The surface this nanobody covers lies mostly at the end of its target, a bacterial HPr domain-containing protein: the last helix, the tail that follows it, and part of a neighbouring helix.

Target sequence: MRKVNIKFRDVEQVRQFVNTIDKFDASFDLGSGKKVVDAKSILGVMALDLSGPLCLRYHSDDKEIEEKIAPFVYMEA

Starting nanobody: EVQLVESGGGVVQPGGSLRLSCAASGFTSPIEYMYWYRQAAGIERELIASITLDGDAQYVDSVKGRFTISRDNSENTMYLQMNSLRAEDTGLYYCAAIEFRNPPLFDFTMYWGQGTLVTVSS

Folding the sequences together gives this model.
């Protein structure tokens, strides 16, 4: 299981992110506090508090996933 | 042909400094994201710093305050100034880059350099 913080600058990034991960056969969960949604569901993701960092969790060692999500990865300033 | 070439690695004592460079060539569009990764022996590589075309920099906690990422967009070159180096910083340092492709972002390729070795030993 992999865990990474991500953040979206705007709604376009949310759409790009969902399209990106939807191409992989892995399961992705996205969380904000106690609320966790299916990260492949754009309606689910839009229900989260998008103003801050989110926790992405997925079960895969596929390095292509790491590469494709890199633009969304958030590291503390 | 797209290339990323790292340089500046070497052997340094704890507390010392090194400056790494990553020269990018062959890109036909602006480089939206540039990254430094490192890989210590026996573990998976880790992302340690990133910088956007606009100069927004981010760092993992273990290097924050000691490392500074910067870029010169006119020369397509990225730098990593590493200060107060520790033995734990020893590893192979990779440059990575994403070319801006407006839109969609998900249709990009991440390019990698071959790495430059940093050894911090007493």

Numbering runs sequentially along each chain, without an antibody scheme. At the start, binder Tyr33, Ile98 and Phe108 gather around target Pro71, while binder Met110 and Trp112 lie against target Glu67. In the tail, target Met75 meets binder Leu47, Gln58 and Val60. Nothing here is measured: all structures and outcomes come from a structure prediction model. Each trial edits the best design so far, called the parent.

## Trial 1: Y33F, I98V

Y33F in CDR1 and I98V in CDR3 together score about level with the parent. Both original residues rest on target Pro71, and the edits are conservative, removing a hydroxyl and a methyl group. The variant's pose is uncertain, so we cannot say whether those contacts survive. The parent stays.

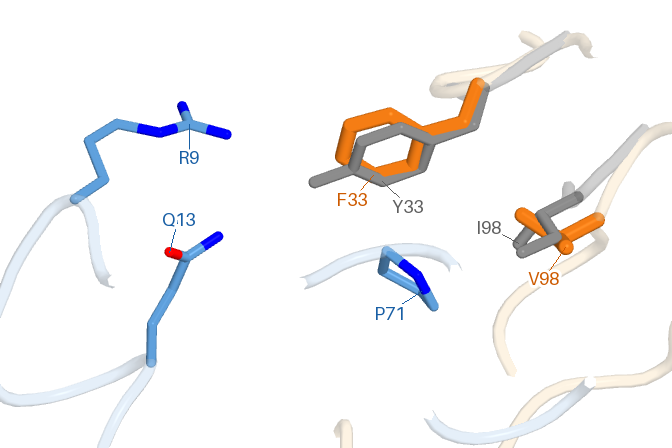
Y33F and I98V overlaid on the parent's pose, with old side chains gray, new ones orange, and target Arg9, Gln13 and Pro71 blue. The close-ups each come from a single predicted structure, whose polar contacts are dashed; a bond that most other predictions lack is treated as absent in the text.

## Trial 2: F108L

With F108L in CDR3, the modelled interaction gets weaker. Binder Phe108 lies against target Lys68 and Pro71, and its backbone hydrogen-bonds to that lysine. Leucine may fill this space less well in this parent, though no reliable pose confirms it.

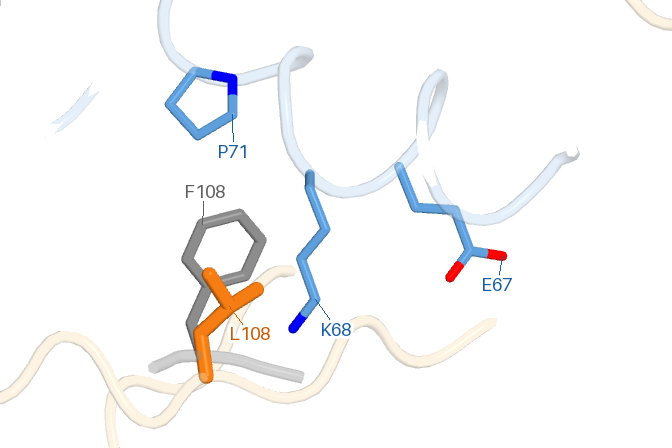
F108L overlaid on the parent's pose, beside target Glu67, Lys68 and Pro71.

## Trial 3: Q58N, F108L, M110G

Combining Q58N in CDR2 with F108L and M110G in CDR3 gives a predicted loss. Asparagine may be too short for binder Gln58's hydrogen bond to the target Met75 backbone, and glycine has no side chain to lay against target Glu67. The pose is unresolved, and F108L already costs something alone.

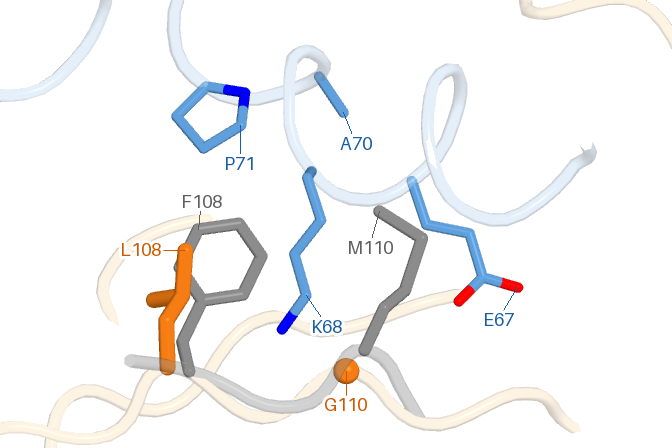
F108L and M110G on the parent's pose, with target Glu67, Lys68, Ala70 and Pro71.

## Trial 4: P103R

The CDR3 variant P103R is expected to be a stronger binder, and it becomes the parent. Neither proline nor arginine holds a lasting target contact here, but binder Phe106 now reaches target Pro71. Proline restricts the backbone, so replacing it may let the loop settle better.

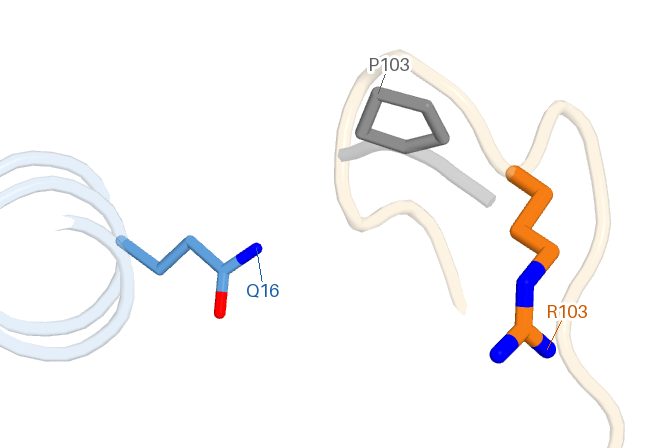
P103R near target Gln16.

## Trial 5: Y33F, A57T, R101L

Y33F, A57T and R101L, one in each CDR, score below the parent. Beforehand, binder Tyr33 sits on target Pro71, binder Ala57 grazes target Ala77, and binder Arg101 has no consistent partner. The variant cannot be placed reliably, and the contacts leave the loss unexplained.

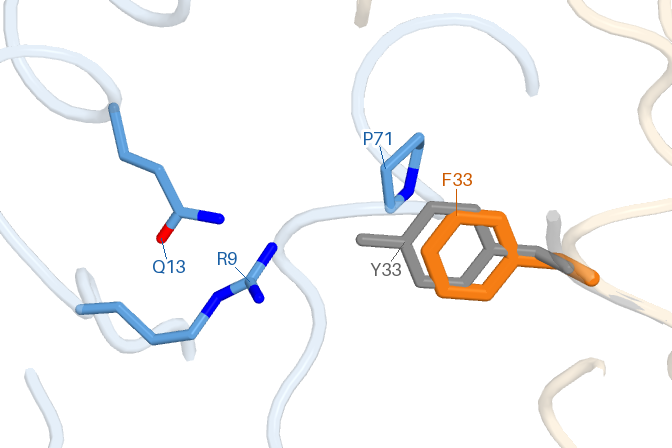
Y33F with target Arg9, Gln13 and Pro71.

## Trial 6: F106L, D107T

F106L and D107T, adjacent in CDR3, bring a large predicted loss. Binder Phe106 bridges two target helices, touching Gln16 on one and Pro71 and Phe72 on the other, whereas binder Asp107 has no regular contact. Losing the ring is the likelier cause, but the edits come together and the new pose is uncertain.

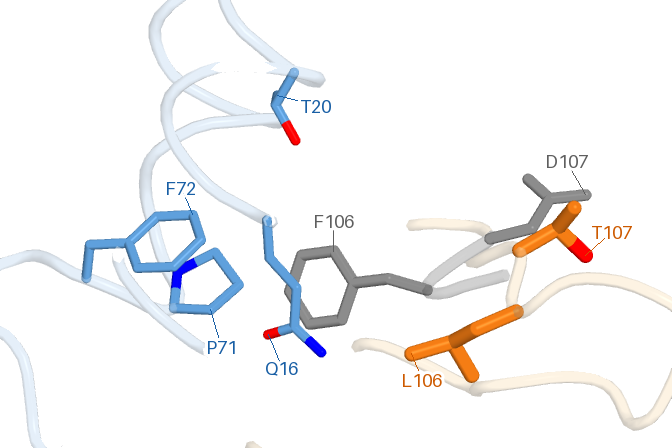
F106L and D107T on the parent's pose, with target Gln16, Thr20, Pro71 and Phe72.

## Trial 7: A57T, P104R

Pairing A57T in CDR2 with P104R in CDR3 makes the modelled interaction much stronger, and both are carried forward. Binder position 57 merely shifts a glancing contact from target Ala77 to Glu76, and position 104 has no stable contact before or after. Binder Arg101 and Arg103 even approach like charges, target Lys68 and Arg9 respectively. These contacts do not explain the gain; removing another proline may help the loop's shape.

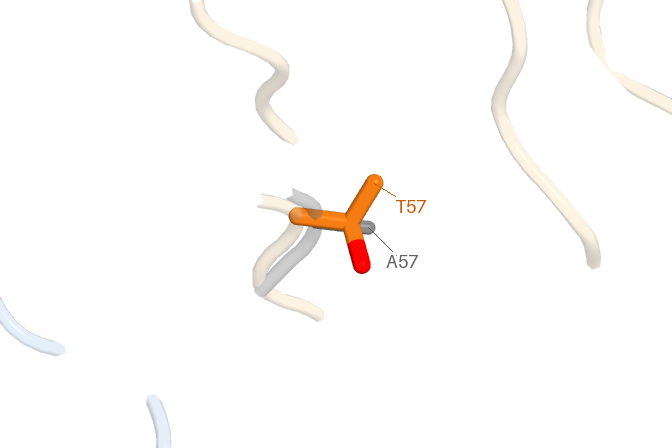
A57T, with no target residue close enough to draw.

## Trial 8: Y33K, M110V

Y33K in CDR1 with M110V in CDR3 is far inferior by the score. Lysine gives up the tyrosine's contact with target Pro71, while valine still meets target Glu67. Binder Gln58 also loses a hydrogen bond that this parent makes to the target Val73 backbone. A flexible, charged side chain plausibly covers proline less well than an aromatic ring, though valine may share the cost.

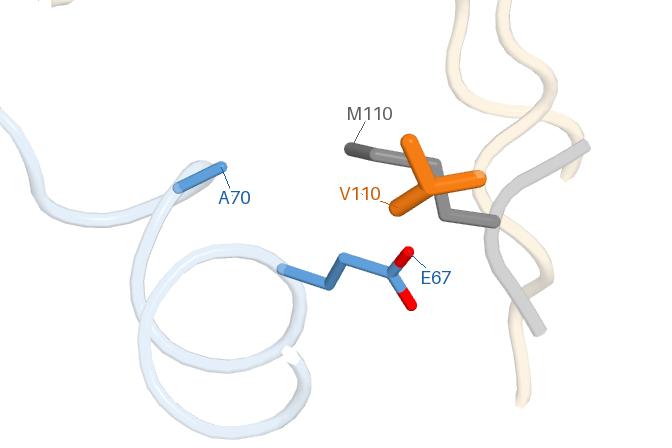
M110V beside target Glu67 and Ala70.

## Trial 9: Y59E, F106V, M110H

Y59E in CDR2, with F106V and M110H in CDR3, scores far below the parent. There, binder Tyr59 brushes target Met75, and binder Met110 leans on target Glu67. Valine seems too small to span the helices as binder Phe106 does, but with three edits and no dependable pose, that remains an inference.

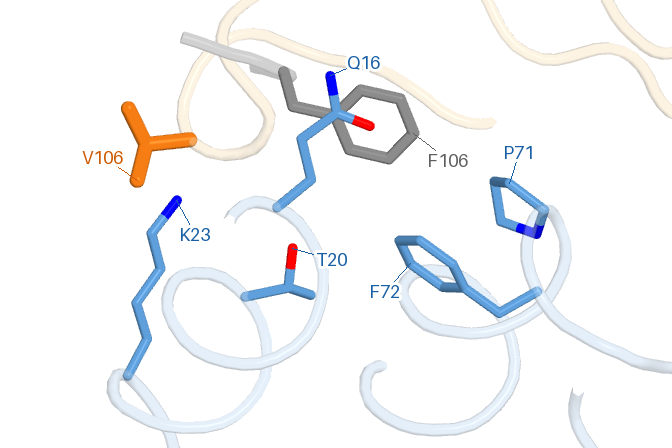
F106V on the parent's pose, with target Gln16, Thr20, Lys23, Pro71 and Phe72.

## Trial 10: T57S, R104T, T109L

T57S in CDR2, with R104T and T109L in CDR3, yields a predicted gain, and this variant is the new parent. Serine drops a faint contact with target Glu76, binder position 104 still has no settled partner, and leucine skims target Lys68 as threonine does. Binder Arg103 is no longer close to target Arg9, so reduced repulsion may contribute, although no single edit can take the credit.

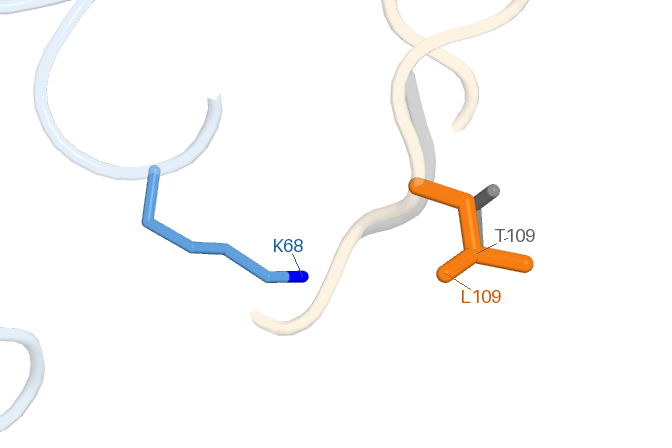
T109L beside target Lys68.

## Trial 11: Y59V, F106Q, M110N

The variant with Y59V in CDR2 and F106Q and M110N in CDR3 is expected to be a much weaker binder. Binder Tyr59 only grazes the target's tail, but Phe106 and Met110 press against its helices. Polar amides probably replace that hydrophobic packing poorly, although the new pose is undetermined.

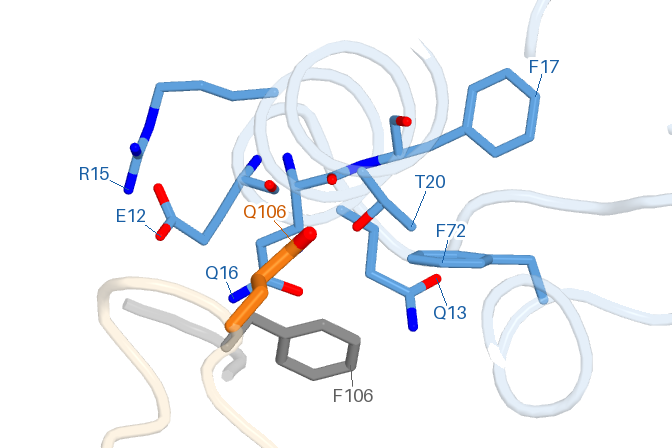
F106Q on the parent's pose, with target residues including Gln16, Thr20 and Phe72.

## Trial 12: F108L, L109T

F108L and L109T in CDR3 leave the modelled interaction essentially unchanged, so the parent stays. Binder Leu108 keeps both the backbone hydrogen bond to target Lys68 and the packing against Lys68 and Pro71. Binder Thr109 loses a light touch on that lysine, and binder Arg101 moves away from its like charge. Compared with trial 2, this suggests that the cost of F108L depends on the surrounding sequence.

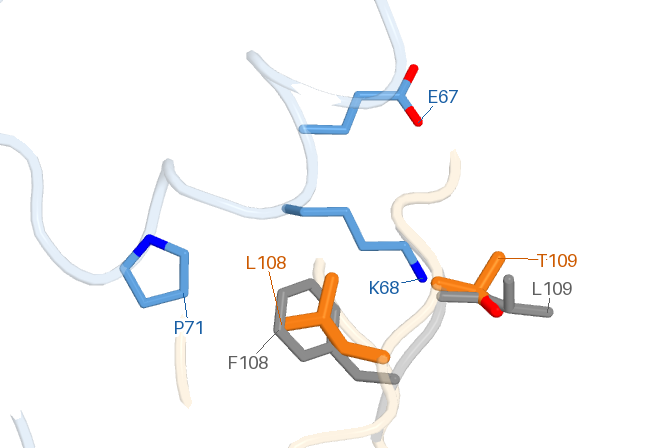
F108L and L109T with target Glu67, Lys68 and Pro71.

## Trial 13: S50R, I98V, L109N

S50R in CDR2, with I98V and L109N in CDR3, produces a large predicted loss. Where serine just brushes target Met75, arginine lies against it and hydrogen-bonds to the target backbone at Ala70 and Val73. New contacts also form with target Glu76. However, binder Tyr35 loses its bond to target Ala70, and binder Gln58 its bonds to target Val73 and Met75. Binder Val98 and Asn109 let go of target Pro71 and Lys68 respectively. Arginine may be displacing better partners.

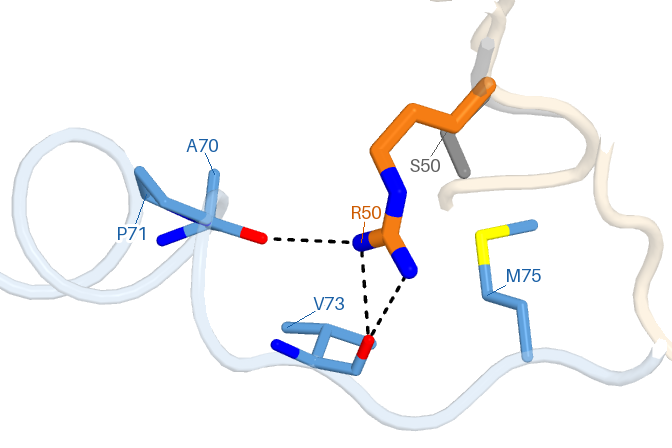
S50R with target Ala70, Pro71, Val73 and Met75.

## Trial 14: L53I, D56E, R103P

L53I and D56E in CDR2, with R103P in CDR3, are inferior by the score. Of the original residues, only binder Arg103 touches the target, lightly at Gln16, and none of the replacements holds a contact. Binder Tyr59 and Lys64 gain contacts with target Glu76, while the binder's Glu44 comes near a like charge. Restoring proline may undo the benefit of trial 4, though it is not isolated here.

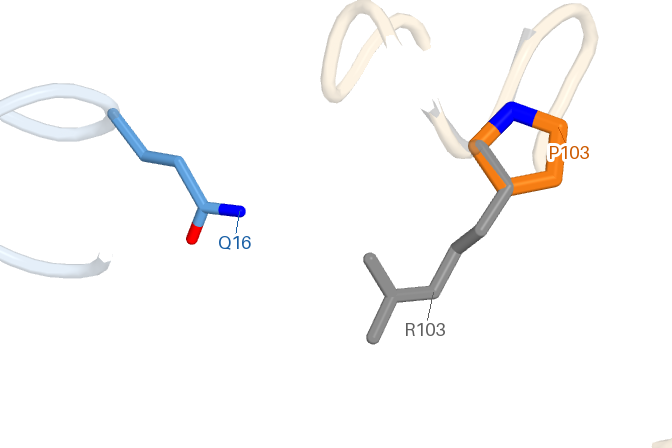
R103P near target Gln16.

## Trial 15: Y59L

Y59L in CDR2 scores on a par with the parent and is not kept. Tyrosine skims target Met75 and Glu76, and leucine skims Met75 alone, so this ring appears to contribute little.

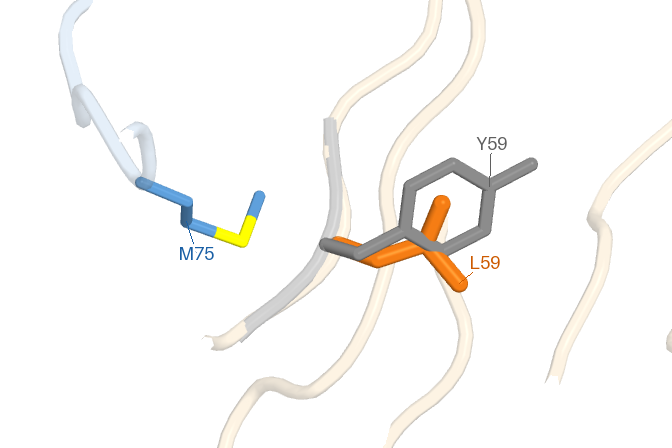
Y59L beside target Met75.

## Trial 16: Q58L

With Q58L in CDR2, the modelled interaction weakens. Leucine lies along target Met75, Glu76 and Ala77, but cannot make glutamine's hydrogen bonds to the Val73 and Met75 backbone. Binder Tyr33 also leaves target Pro71, and binder Tyr35 loses its bond to target Ala70. Target Glu76 gains a backbone hydrogen bond with binder Tyr59 and a salt bridge with binder Lys64, apparently too little to compensate.

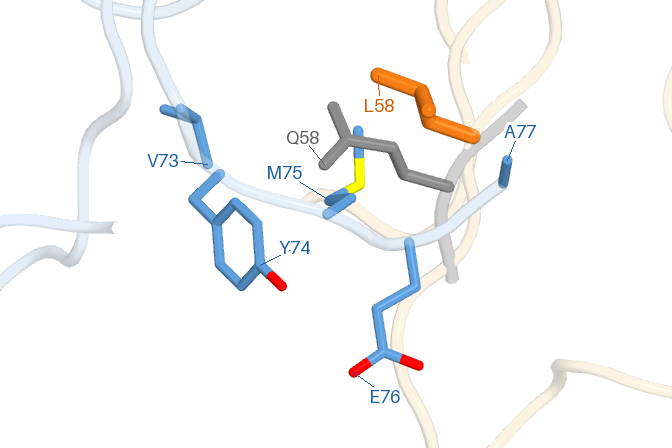
Q58L with target Val73, Tyr74, Met75, Glu76 and Ala77.

## What the target wants

The best design comes from trial 10. It carries A57S, P103R, P104T and T109L relative to the start, scores far above it, and has a confidently predicted interface.

Final nanobody: EVQLVESGGGVVQPGGSLRLSCAASGFTSPIEYMYWYRQAAGIERELIASITLDGDSQYVDSVKGRFTISRDNSENTMYLQMNSLRAEDTGLYYCAAIEFRNRTLFDFLMYWGQGTLVTVSS

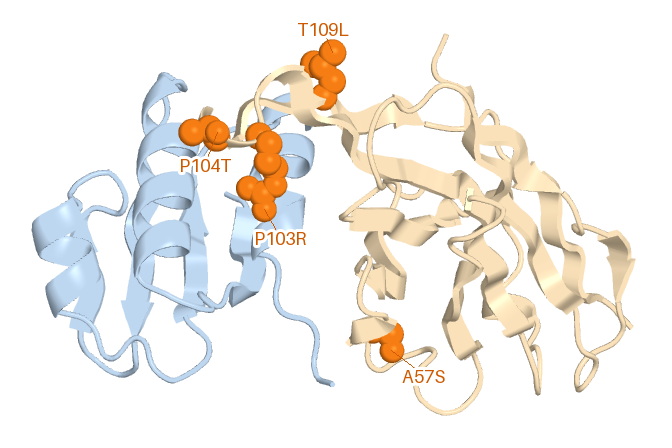
The final complex, with the target pale blue, the binder pale orange, and side chains that differ from the start as orange spheres.

The predictions favor hydrophobic cover around target Pro71, supplied by binder Tyr33, Ile98, Phe106 and Phe108. Every variant replacing Phe106 scores far lower, although each carries other edits; position 108 can accept leucine in one context. Binder Met110 and Trp112 cover target Glu67, and binder Leu47 and Val60 give target Met75 nonpolar partners.

They also favor polar side chains that reach the target's backbone: binder Tyr35 at target Ala70, and binder Gln58 at target Val73 and Met75. The predicted gains come from edits at the margins of this interface, including replacement of the CDR3 prolines, with only P103R tested alone.

The models therefore argue for keeping the central packing while varying the loop residues around it. They disfavor combinations that put a charge at binder position 33 or a smaller or polar residue at 106 or 110, and edits that trade the hydrogen bonds of Tyr35 and Gln58 for extra contact along the target's tail.